Editing a minibinder against an L,D-transpeptidase

The target is an L,D-transpeptidase from Amycolatopsis.

Target sequence: MTTAPPPSSVSSAPKPTTSTPKKTTTTPKKTTTKPAASPAVPCTVTEGACVDISAKKAWLLSGGKVVYGPVSITTGRKGYPTPAGTFNVLYKEKMHYSKEFDDAEMPNSVFFYPGDAFHTGSLSTPSHGCVHLSSSASLKFFNTLGVGDPVQVVP

Starting binder: NEYEEALEFFRKNGKPPETREEFVELYFKYMQEAARKRDAERSQRLAAYFEAVAEKMGWPFGH

Computed backbone of the complex, before any changes:
Amino acid sequence: MTTAPPPSSVSSAPKPTTSTPKKTTTTPKKTTTKPAASPAVPCTVTEGACVDISAKKAWLLSGGKVVYGPVSITTGRKGYPTPAGTFNVLYKEKMHYSKEFDDAEMPNSVFFYPGDAFHTGSLSTPSHGCVHLSSSASLKFFNTLGVGDPVQVVP
Amino acid sequence: NEYEEALEFFRKNGKPPETREEFVELYFKYMQEAARKRDAERSQRLAAYFEAVAEKMGWPFGH
Repeated sequence: MTTAPPPSSVSSAPKPTTSTPKKTTTTPKKTTTKPAASPAVPCTVTEGACVDISAKKAWLLSGGKVVYGPVSITTGRKGYPTPAGTFNVLYKEKMHYSKEFDDAEMPNSVFFYPGDAFHTGSLSTPSHGCVHLSSSASLKFFNTLGVGDPVQVVP
Repeated sequence: NEYEEALEFFRKNGKPPETREEFVELYFKYMQEAARKRDAERSQRLAAYFEAVAEKMGWPFGH
């Protein structure tokens, strides 16, 4: 890695790095599997959260590096898509009760769009627009993201 | 209560939204402004205001 700024997201991004280039050893002058963090993450933001709807993965970023993830997600079902674009964390609620869905629990909610948040939820059932995370991942997102941090969602 | 406080906020800053679309536009305007300033306390209070209005008026955010 020629100009990797500071190192390593080794501990925080083992999975998003390109996994194999075993093609890279001898012939290619560039060895290694890893370009900068950019190729392993489909987002352009350098801070905050990256959500890849089609890959069903999300990451946390800091300083242009992956500091957590990939983690598995589910997102909005057909007819209720999770919005794509670049947003900011709007507000957070440790436990949010959804009025639209009979006070359904939304633990560790991090809102980035009207009515859409990261929260603990099923990873096998699509949402109505929110980004579902496992309990441990949602806690990490909740404790890491702050109001104003970027949230980029790619289709 | 929070609905009445929300209405007073809107009156002080213009007029209350008359349609769901105006409501969503005001949501973005005020919530994004507070988020840009990283004013978490204000963001939380505004979110409560908008939720109270959404509930009272029956304006779902999208779900």

Every structure and binding effect described here is computed, and none is measured.

What happens with proline in place of the binder's Glu55, a helix 3 residue that grazes target Lys99? Result: Against the parent sequence (the best so far, here the starting binder), the predicted effect is strongly negative. No reliable binding pose emerges. Proline lacks a backbone NH and probably disrupts the helix.

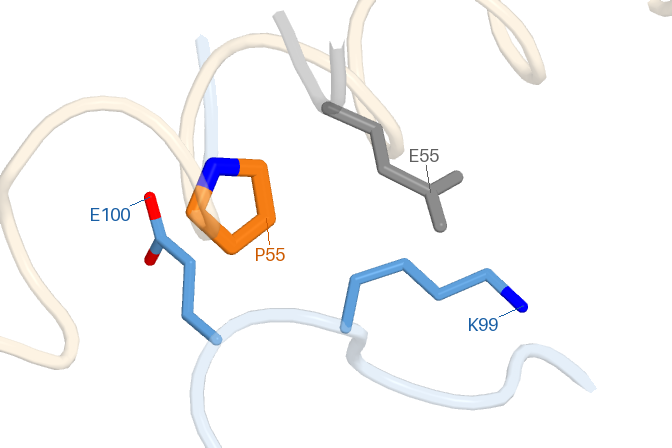
Proline in place of Glu55, overlaid on the parent's pose near target Lys99 and Glu100, with the old side chain gray, the new one orange and the target blue. Only one of the repeated predictions is pictured each time, with dashes for its possible hydrogen bonds; the discussion ignores those that don't recur across predictions.

The binder's Ser43, in helix 3, hydrogen-bonds to the backbone of target Leu90. How does valine fare in its place? Result: The predicted effect is sharply negative, and the binder's position becomes uncertain. Valine cannot make that bond, and its branched side chain may crowd the site.

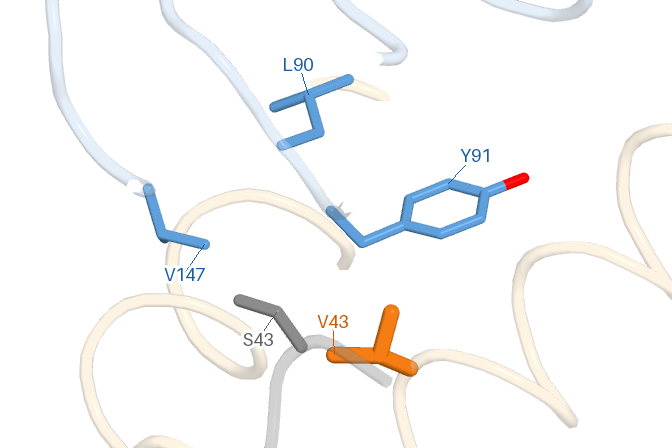
Valine in place of Ser43, with target Leu90, Tyr91 and Val147.

What about isoleucine in place of Pro60, a binder loop residue resting against target Glu100? Result: This edit has a negative predicted effect. The Glu100 contact persists and binder His63 gains backbone hydrogen bonds to target Gly115 and His128, but binder Glu51 loses its bond to target Tyr91. Proline's rigidity may help set the loop's shape.

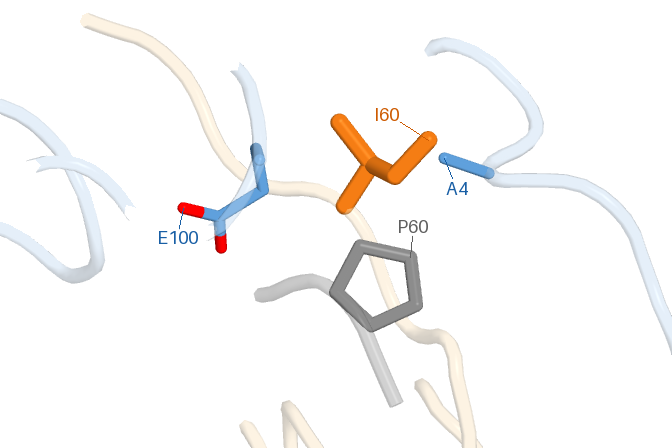
Isoleucine in place of Pro60, beside target Glu100.

In helix 2, the binder's Phe28 packs against target Tyr113 and Pro114. What does tyrosine do in its place? Result: The predicted effect is positive, and this design becomes the parent sequence. Tyr28 keeps both contacts and adds target Leu90. Binder Val24 now meets target Pro114 as binder Phe61 eases away, and binder His63 reaches target His96 and Phe111. The slightly longer aromatic side chain seems to cover this nonpolar patch better.

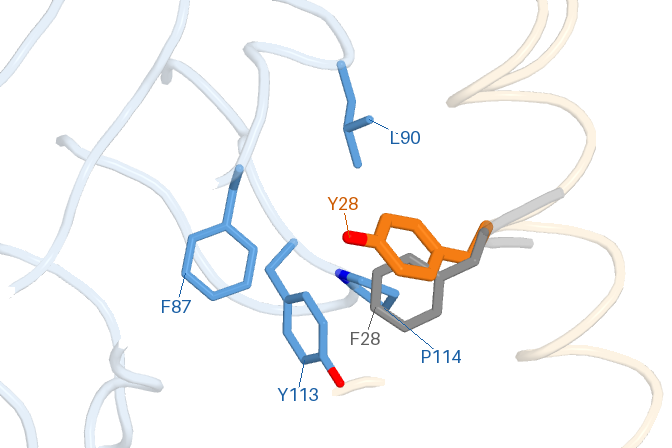
Tyrosine in place of Phe28, with target Phe87, Leu90, Tyr113 and Pro114.

How does the binder fare with aspartate in place of Ala40, tyrosine in place of Ala47 and glutamine in place of His63? The helix 3 alanines touch target Val147 and Tyr91 respectively, while the terminal histidine lies against target His96, Met106, Phe111 and Gly115. Result: Together they have a large negative predicted effect, leaving no dependable pose. Charge beside a valine, extra bulk or the lost ring could each contribute.

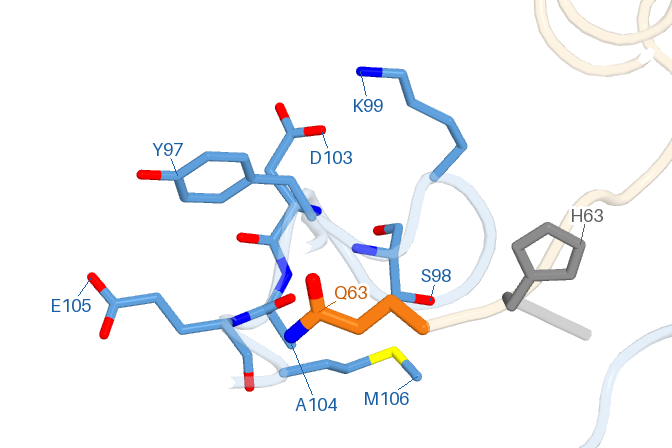
Glutamine in place of His63, overlaid on the parent's pose near target Ser98, Ala104 and Met106.

What if the binder takes proline in place of Ala47, arginine in place of Glu51 and glutamine in place of His63? Ala47 and His63 have the contacts just described, and Glu51, in helix 3, sits near the like charge of target Glu93. Result: The complex cannot be placed with confidence, and the predicted effect is heavily negative. A mid-helix proline could outweigh any relief of repulsion, though the edits cannot be separated.

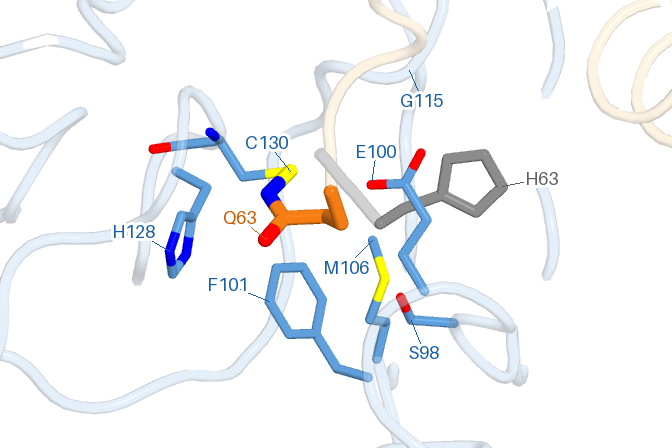
Glutamine in place of His63, with target Phe101, Met106, Gly115 and His128.

The binder's Ala34, in helix 2, only brushes target Val147. What follows from lysine in its place? Result: The predicted effect is strongly negative, with no settled pose. So slight a contact does not explain this, although a long, charged side chain might disturb the binder's own packing.

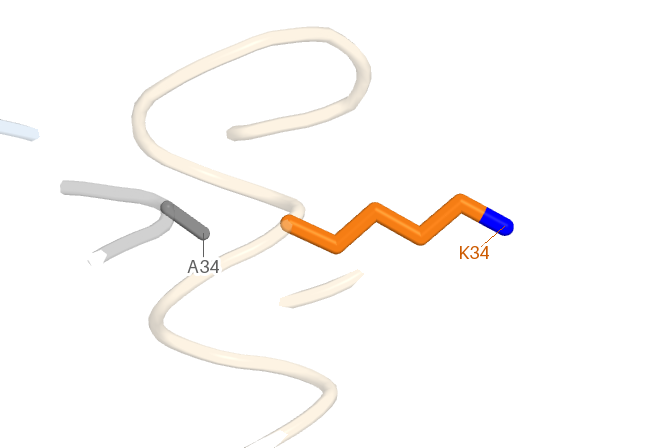
Lysine in place of Ala34, overlaid on the parent's pose, with no target residue close enough to draw.

What does isoleucine in place of the binder's Ala47 do to a position that packs against target Tyr91? Result: A large negative effect is predicted, and no trustworthy pose is found. The helix probably lies too close to the target's ring for a bigger side chain, which would also fit the earlier design with tyrosine here.

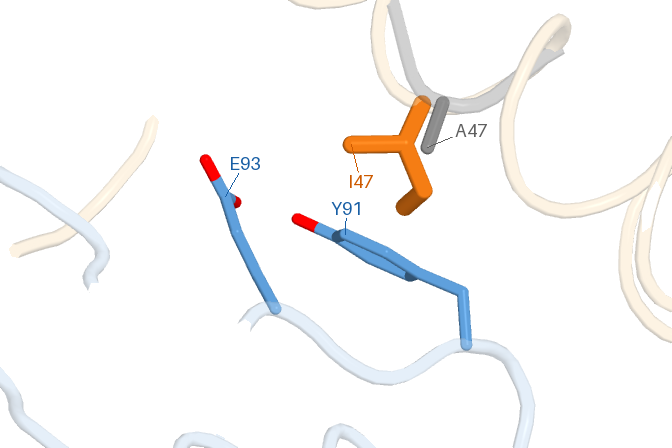
Isoleucine in place of Ala47, overlaid on the parent's pose near target Tyr91 and Glu93.

The binder's loop residue Phe61 lightly touches target Glu100, Pro114 and Gly115. How does tyrosine compare in its place? Result: The predicted effect is about neutral, so the parent sequence stays. Tyr61 makes a backbone hydrogen bond with target Gly115, while binder His63 loses contact with that glycine. The gain and loss may cancel.

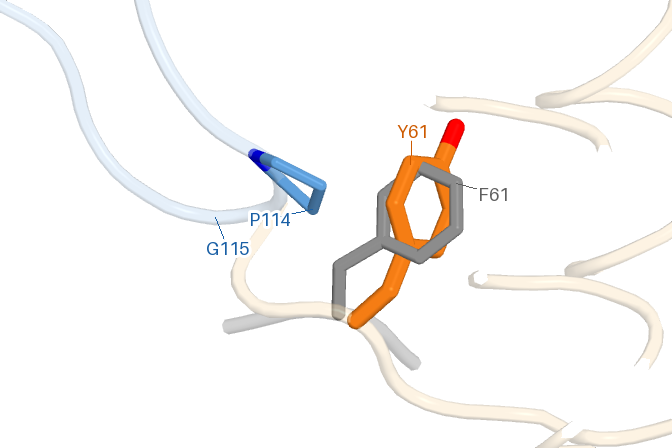
Tyrosine in place of Phe61, with target Pro114 and Gly115.

What comes of giving the binder tryptophan in place of Ala35, asparagine in place of Glu51 and tyrosine in place of His63? Ala35, in helix 2, touches target Leu90, Glu51 is near target Glu93, and His63 contacts target His96, Met106, Phe111 and Gly115. Result: For this trio the predicted effect is sharply negative, and the pose is unresolved. The larger rings may not fit, but no single edit can be blamed.

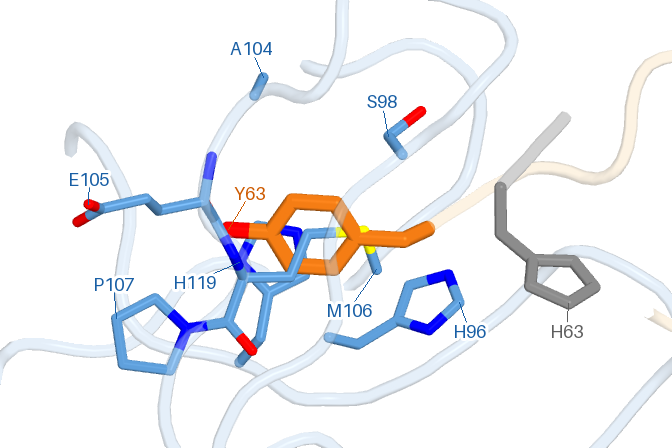
Tyrosine in place of His63, overlaid on the parent's pose near target His96, Met106 and His119.

The binder's Gln32, in helix 2, skims target Leu90. What happens with lysine in its place? Result: This design has a positive predicted effect and takes over as the parent sequence. Lys32 touches Leu90 just as lightly, and binder His63 loses contact with target His96. The contacts do not account for the gain.

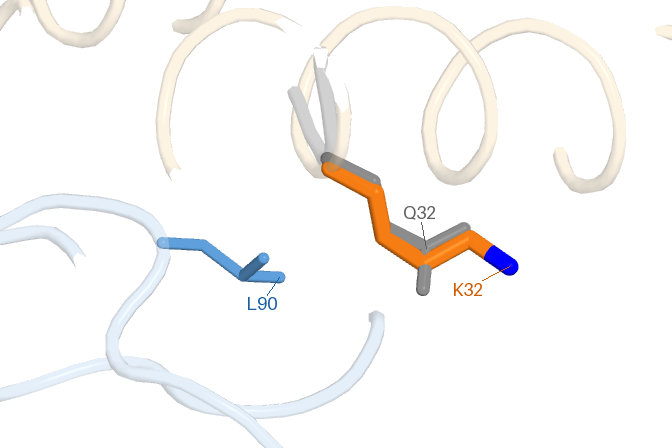
Lysine in place of Gln32, beside target Leu90.

What about arginine in place of Tyr28, isoleucine in place of Met31 and glutamate in place of Ser43? Binder Tyr28 covers target Leu90, Tyr113 and Pro114, its helix 2 neighbor Met31 meets target Leu90 and Tyr91, and binder Ser43 bonds to the Leu90 backbone. Result: The predicted effect is heavily negative, with no credible pose. Two new charges around a largely nonpolar patch are a plausible cause, though their shares are unknown.

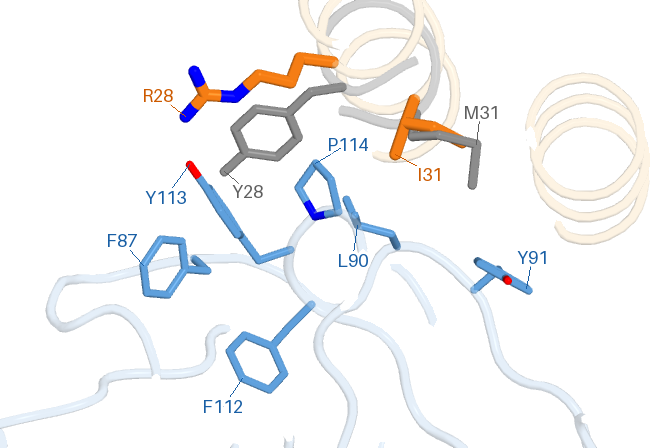
Arginine in place of Tyr28 and isoleucine in place of Met31, overlaid on the parent's pose near target Leu90, Tyr91, Tyr113 and Pro114.

How does the binder respond to leucine in place of Phe23, methionine in place of Tyr27 and isoleucine in place of Ala40? Phe23, in helix 2, has no consistent target contact, nearby Tyr27 rests on target Pro114, and Ala40 touches target Val147. Result: The predicted effect is positive, and all three edits pass into the parent sequence. The pose shifts. Met27 keeps the Pro114 contact, while neither Leu23 nor Ile40 steadily touches the target. Binder Glu2 gains a salt bridge with target Lys99, and binder Arg20 and Val24 reach target Tyr80 and Tyr113 respectively. Binder Arg38 loses target Gly148 and its salt bridge with target Asp149, and binder Ser43 loses its hydrogen bond. The gain probably reflects the new seating, which cannot be credited to one edit.

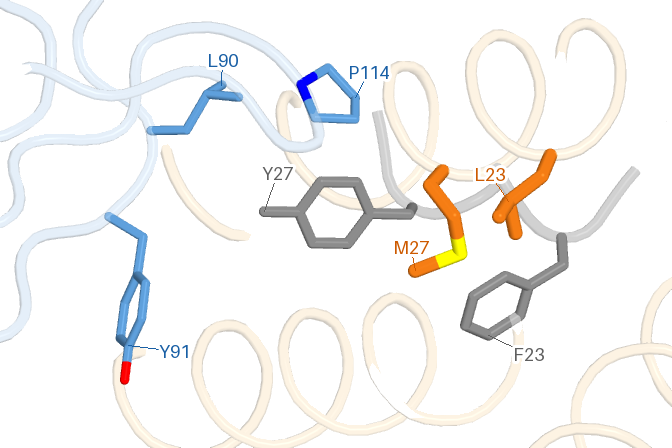
Methionine in place of Tyr27 and leucine in place of Phe23, with target Leu90, Tyr91 and Pro114.

What does arginine in place of Tyr28 do alone, where the binder's ring spans target Leu90, Tyr113 and Pro114? Result: Its predicted effect is strongly negative. Arg28 retains Tyr113 and Pro114 but misses Leu90. Binder Val24 loses target Pro114, while binder Ala54 picks up target Glu100. A flexible, charged side chain seems a poor substitute for a ring on this patch.

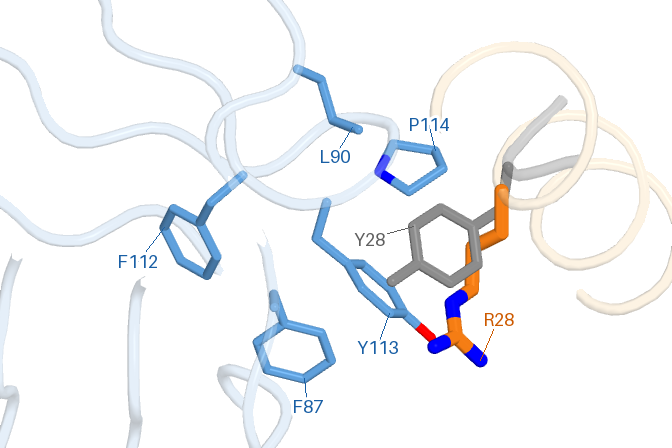
Arginine in place of Tyr28, with target Leu90, Tyr113 and Pro114.

What if the binder has serine in place of Ala35, proline in place of Glu51 and glutamine in place of Phe61? Ala35 touches target Leu90 and Phe61 touches target Gly115. Glu51 now packs against and hydrogen-bonds to target His96 and Lys99, the latter through its backbone, close to the like charge of target Glu100. Result: No convincing pose remains, and the predicted effect is large and negative. Proline would remove those bonds and strain helix 3, but the other edits may matter too.

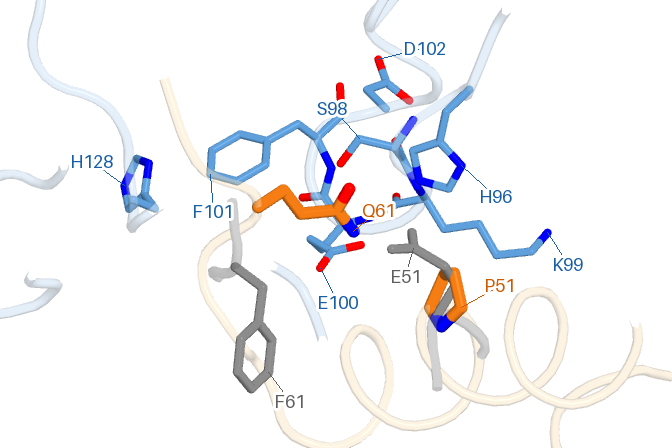
Glutamine in place of Phe61 and proline in place of Glu51, overlaid on the parent's pose near target His96, Lys99, Glu100 and Phe101.

What about just asparagine in place of the binder's Glu51, with its hydrogen bonds to target His96 and the Lys99 backbone? Result: The predicted effect is sharply negative. Asn51 only grazes target Tyr91, Glu93 and His96. Binder Glu2, Arg20 and Met27 lose target Lys99, Tyr80 and Pro114 respectively, although binder Arg38 and Ile40 gain contacts around target residues 147 to 149. The shorter, neutral side chain apparently cannot hold the same pose.

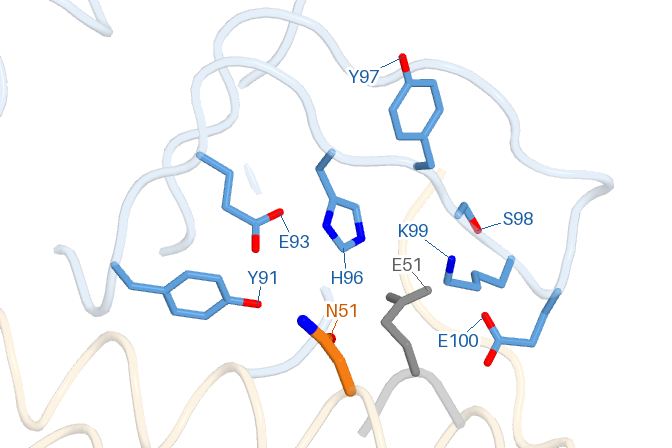
Asparagine in place of Glu51, with target Tyr91, Glu93, His96 and Lys99.

How does the binder fare with isoleucine in place of Tyr28, glutamine in place of Lys32 and arginine in place of Glu51? Tyr28 covers target Leu90, Tyr113 and Pro114, Lys32 skims Leu90, and Glu51 bonds to target His96 and Lys99. Result: The combination has a strongly negative predicted effect. Ile28 keeps all three contacts, Gln32 brushes target Phe87, Asn88 and Leu90, and Arg51 trades the old bonds for a salt bridge with target Glu93. Binder His63 gains a backbone bond to target His128, but binder Glu2, Arg38 and Pro60 lose target Lys99, Val147 and Tyr80 respectively. Losing Glu51 may be costly again, though this design does not isolate it.

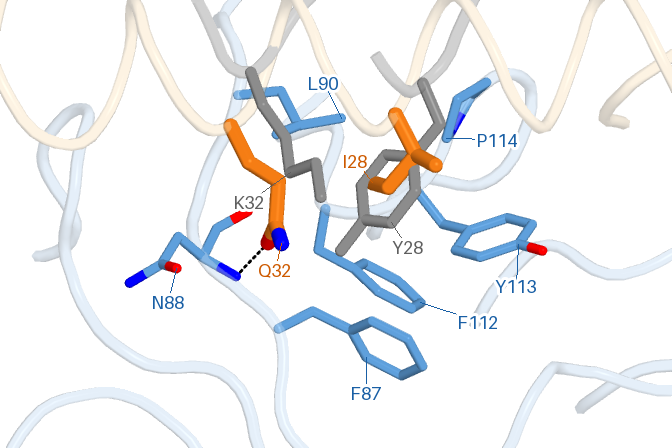
Isoleucine in place of Tyr28 and glutamine in place of Lys32, with target Phe87, Asn88, Leu90, Tyr113 and Pro114.

The best design overall carries Leu23, Met27, Tyr28, Lys32 and Ile40. Relative to the start, their combined predicted effect is strongly positive, and the interface is modelled with confidence.

Final binder: NEYEEALEFFRKNGKPPETREELVELMYKYMKEAARKRDIERSQRLAAYFEAVAEKMGWPFGH

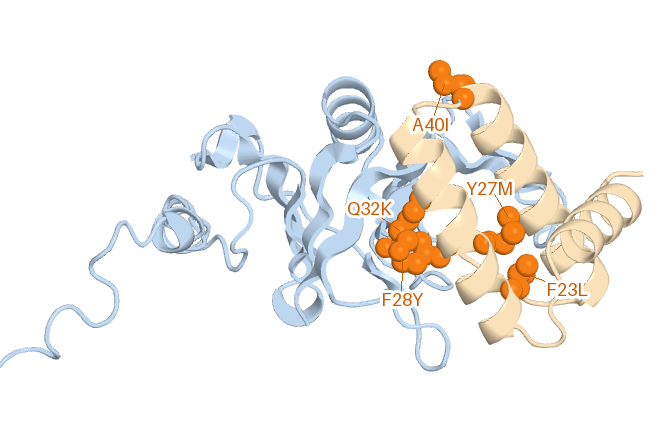
The final complex, with the target pale blue, the binder pale orange and the side chains that differ from the start as orange spheres.

The predictions favor a binder that covers the target's Leu90, Tyr113 and Pro114 with nonpolar or aromatic side chains from helix 2: Val24, Met27, Tyr28, Met31 and Ala35. At binder position 28, tyrosine does better than phenylalanine and far better than arginine. In helix 3, they favor a small residue at 47 against target Tyr91, and glutamate at 51 to hydrogen-bond with target His96 and Lys99.

In the favored model, binder Glu2 pairs with target Lys99 and binder Arg38 bonds to the backbone of target Val147. The binder's tail suits proline at 60 and either phenylalanine or tyrosine at 61. Its Gly62 hydrogen-bonds to target Gly115 and residues 127 to 130, and its His63 rests against target Phe101, Ala104 and Met106, though neither position is tested alone.

The predictions weigh against proline within helix 3, lysine at binder position 34, valine at 43, bulk at 47, and giving up the ring at 28 or the glutamate at 51.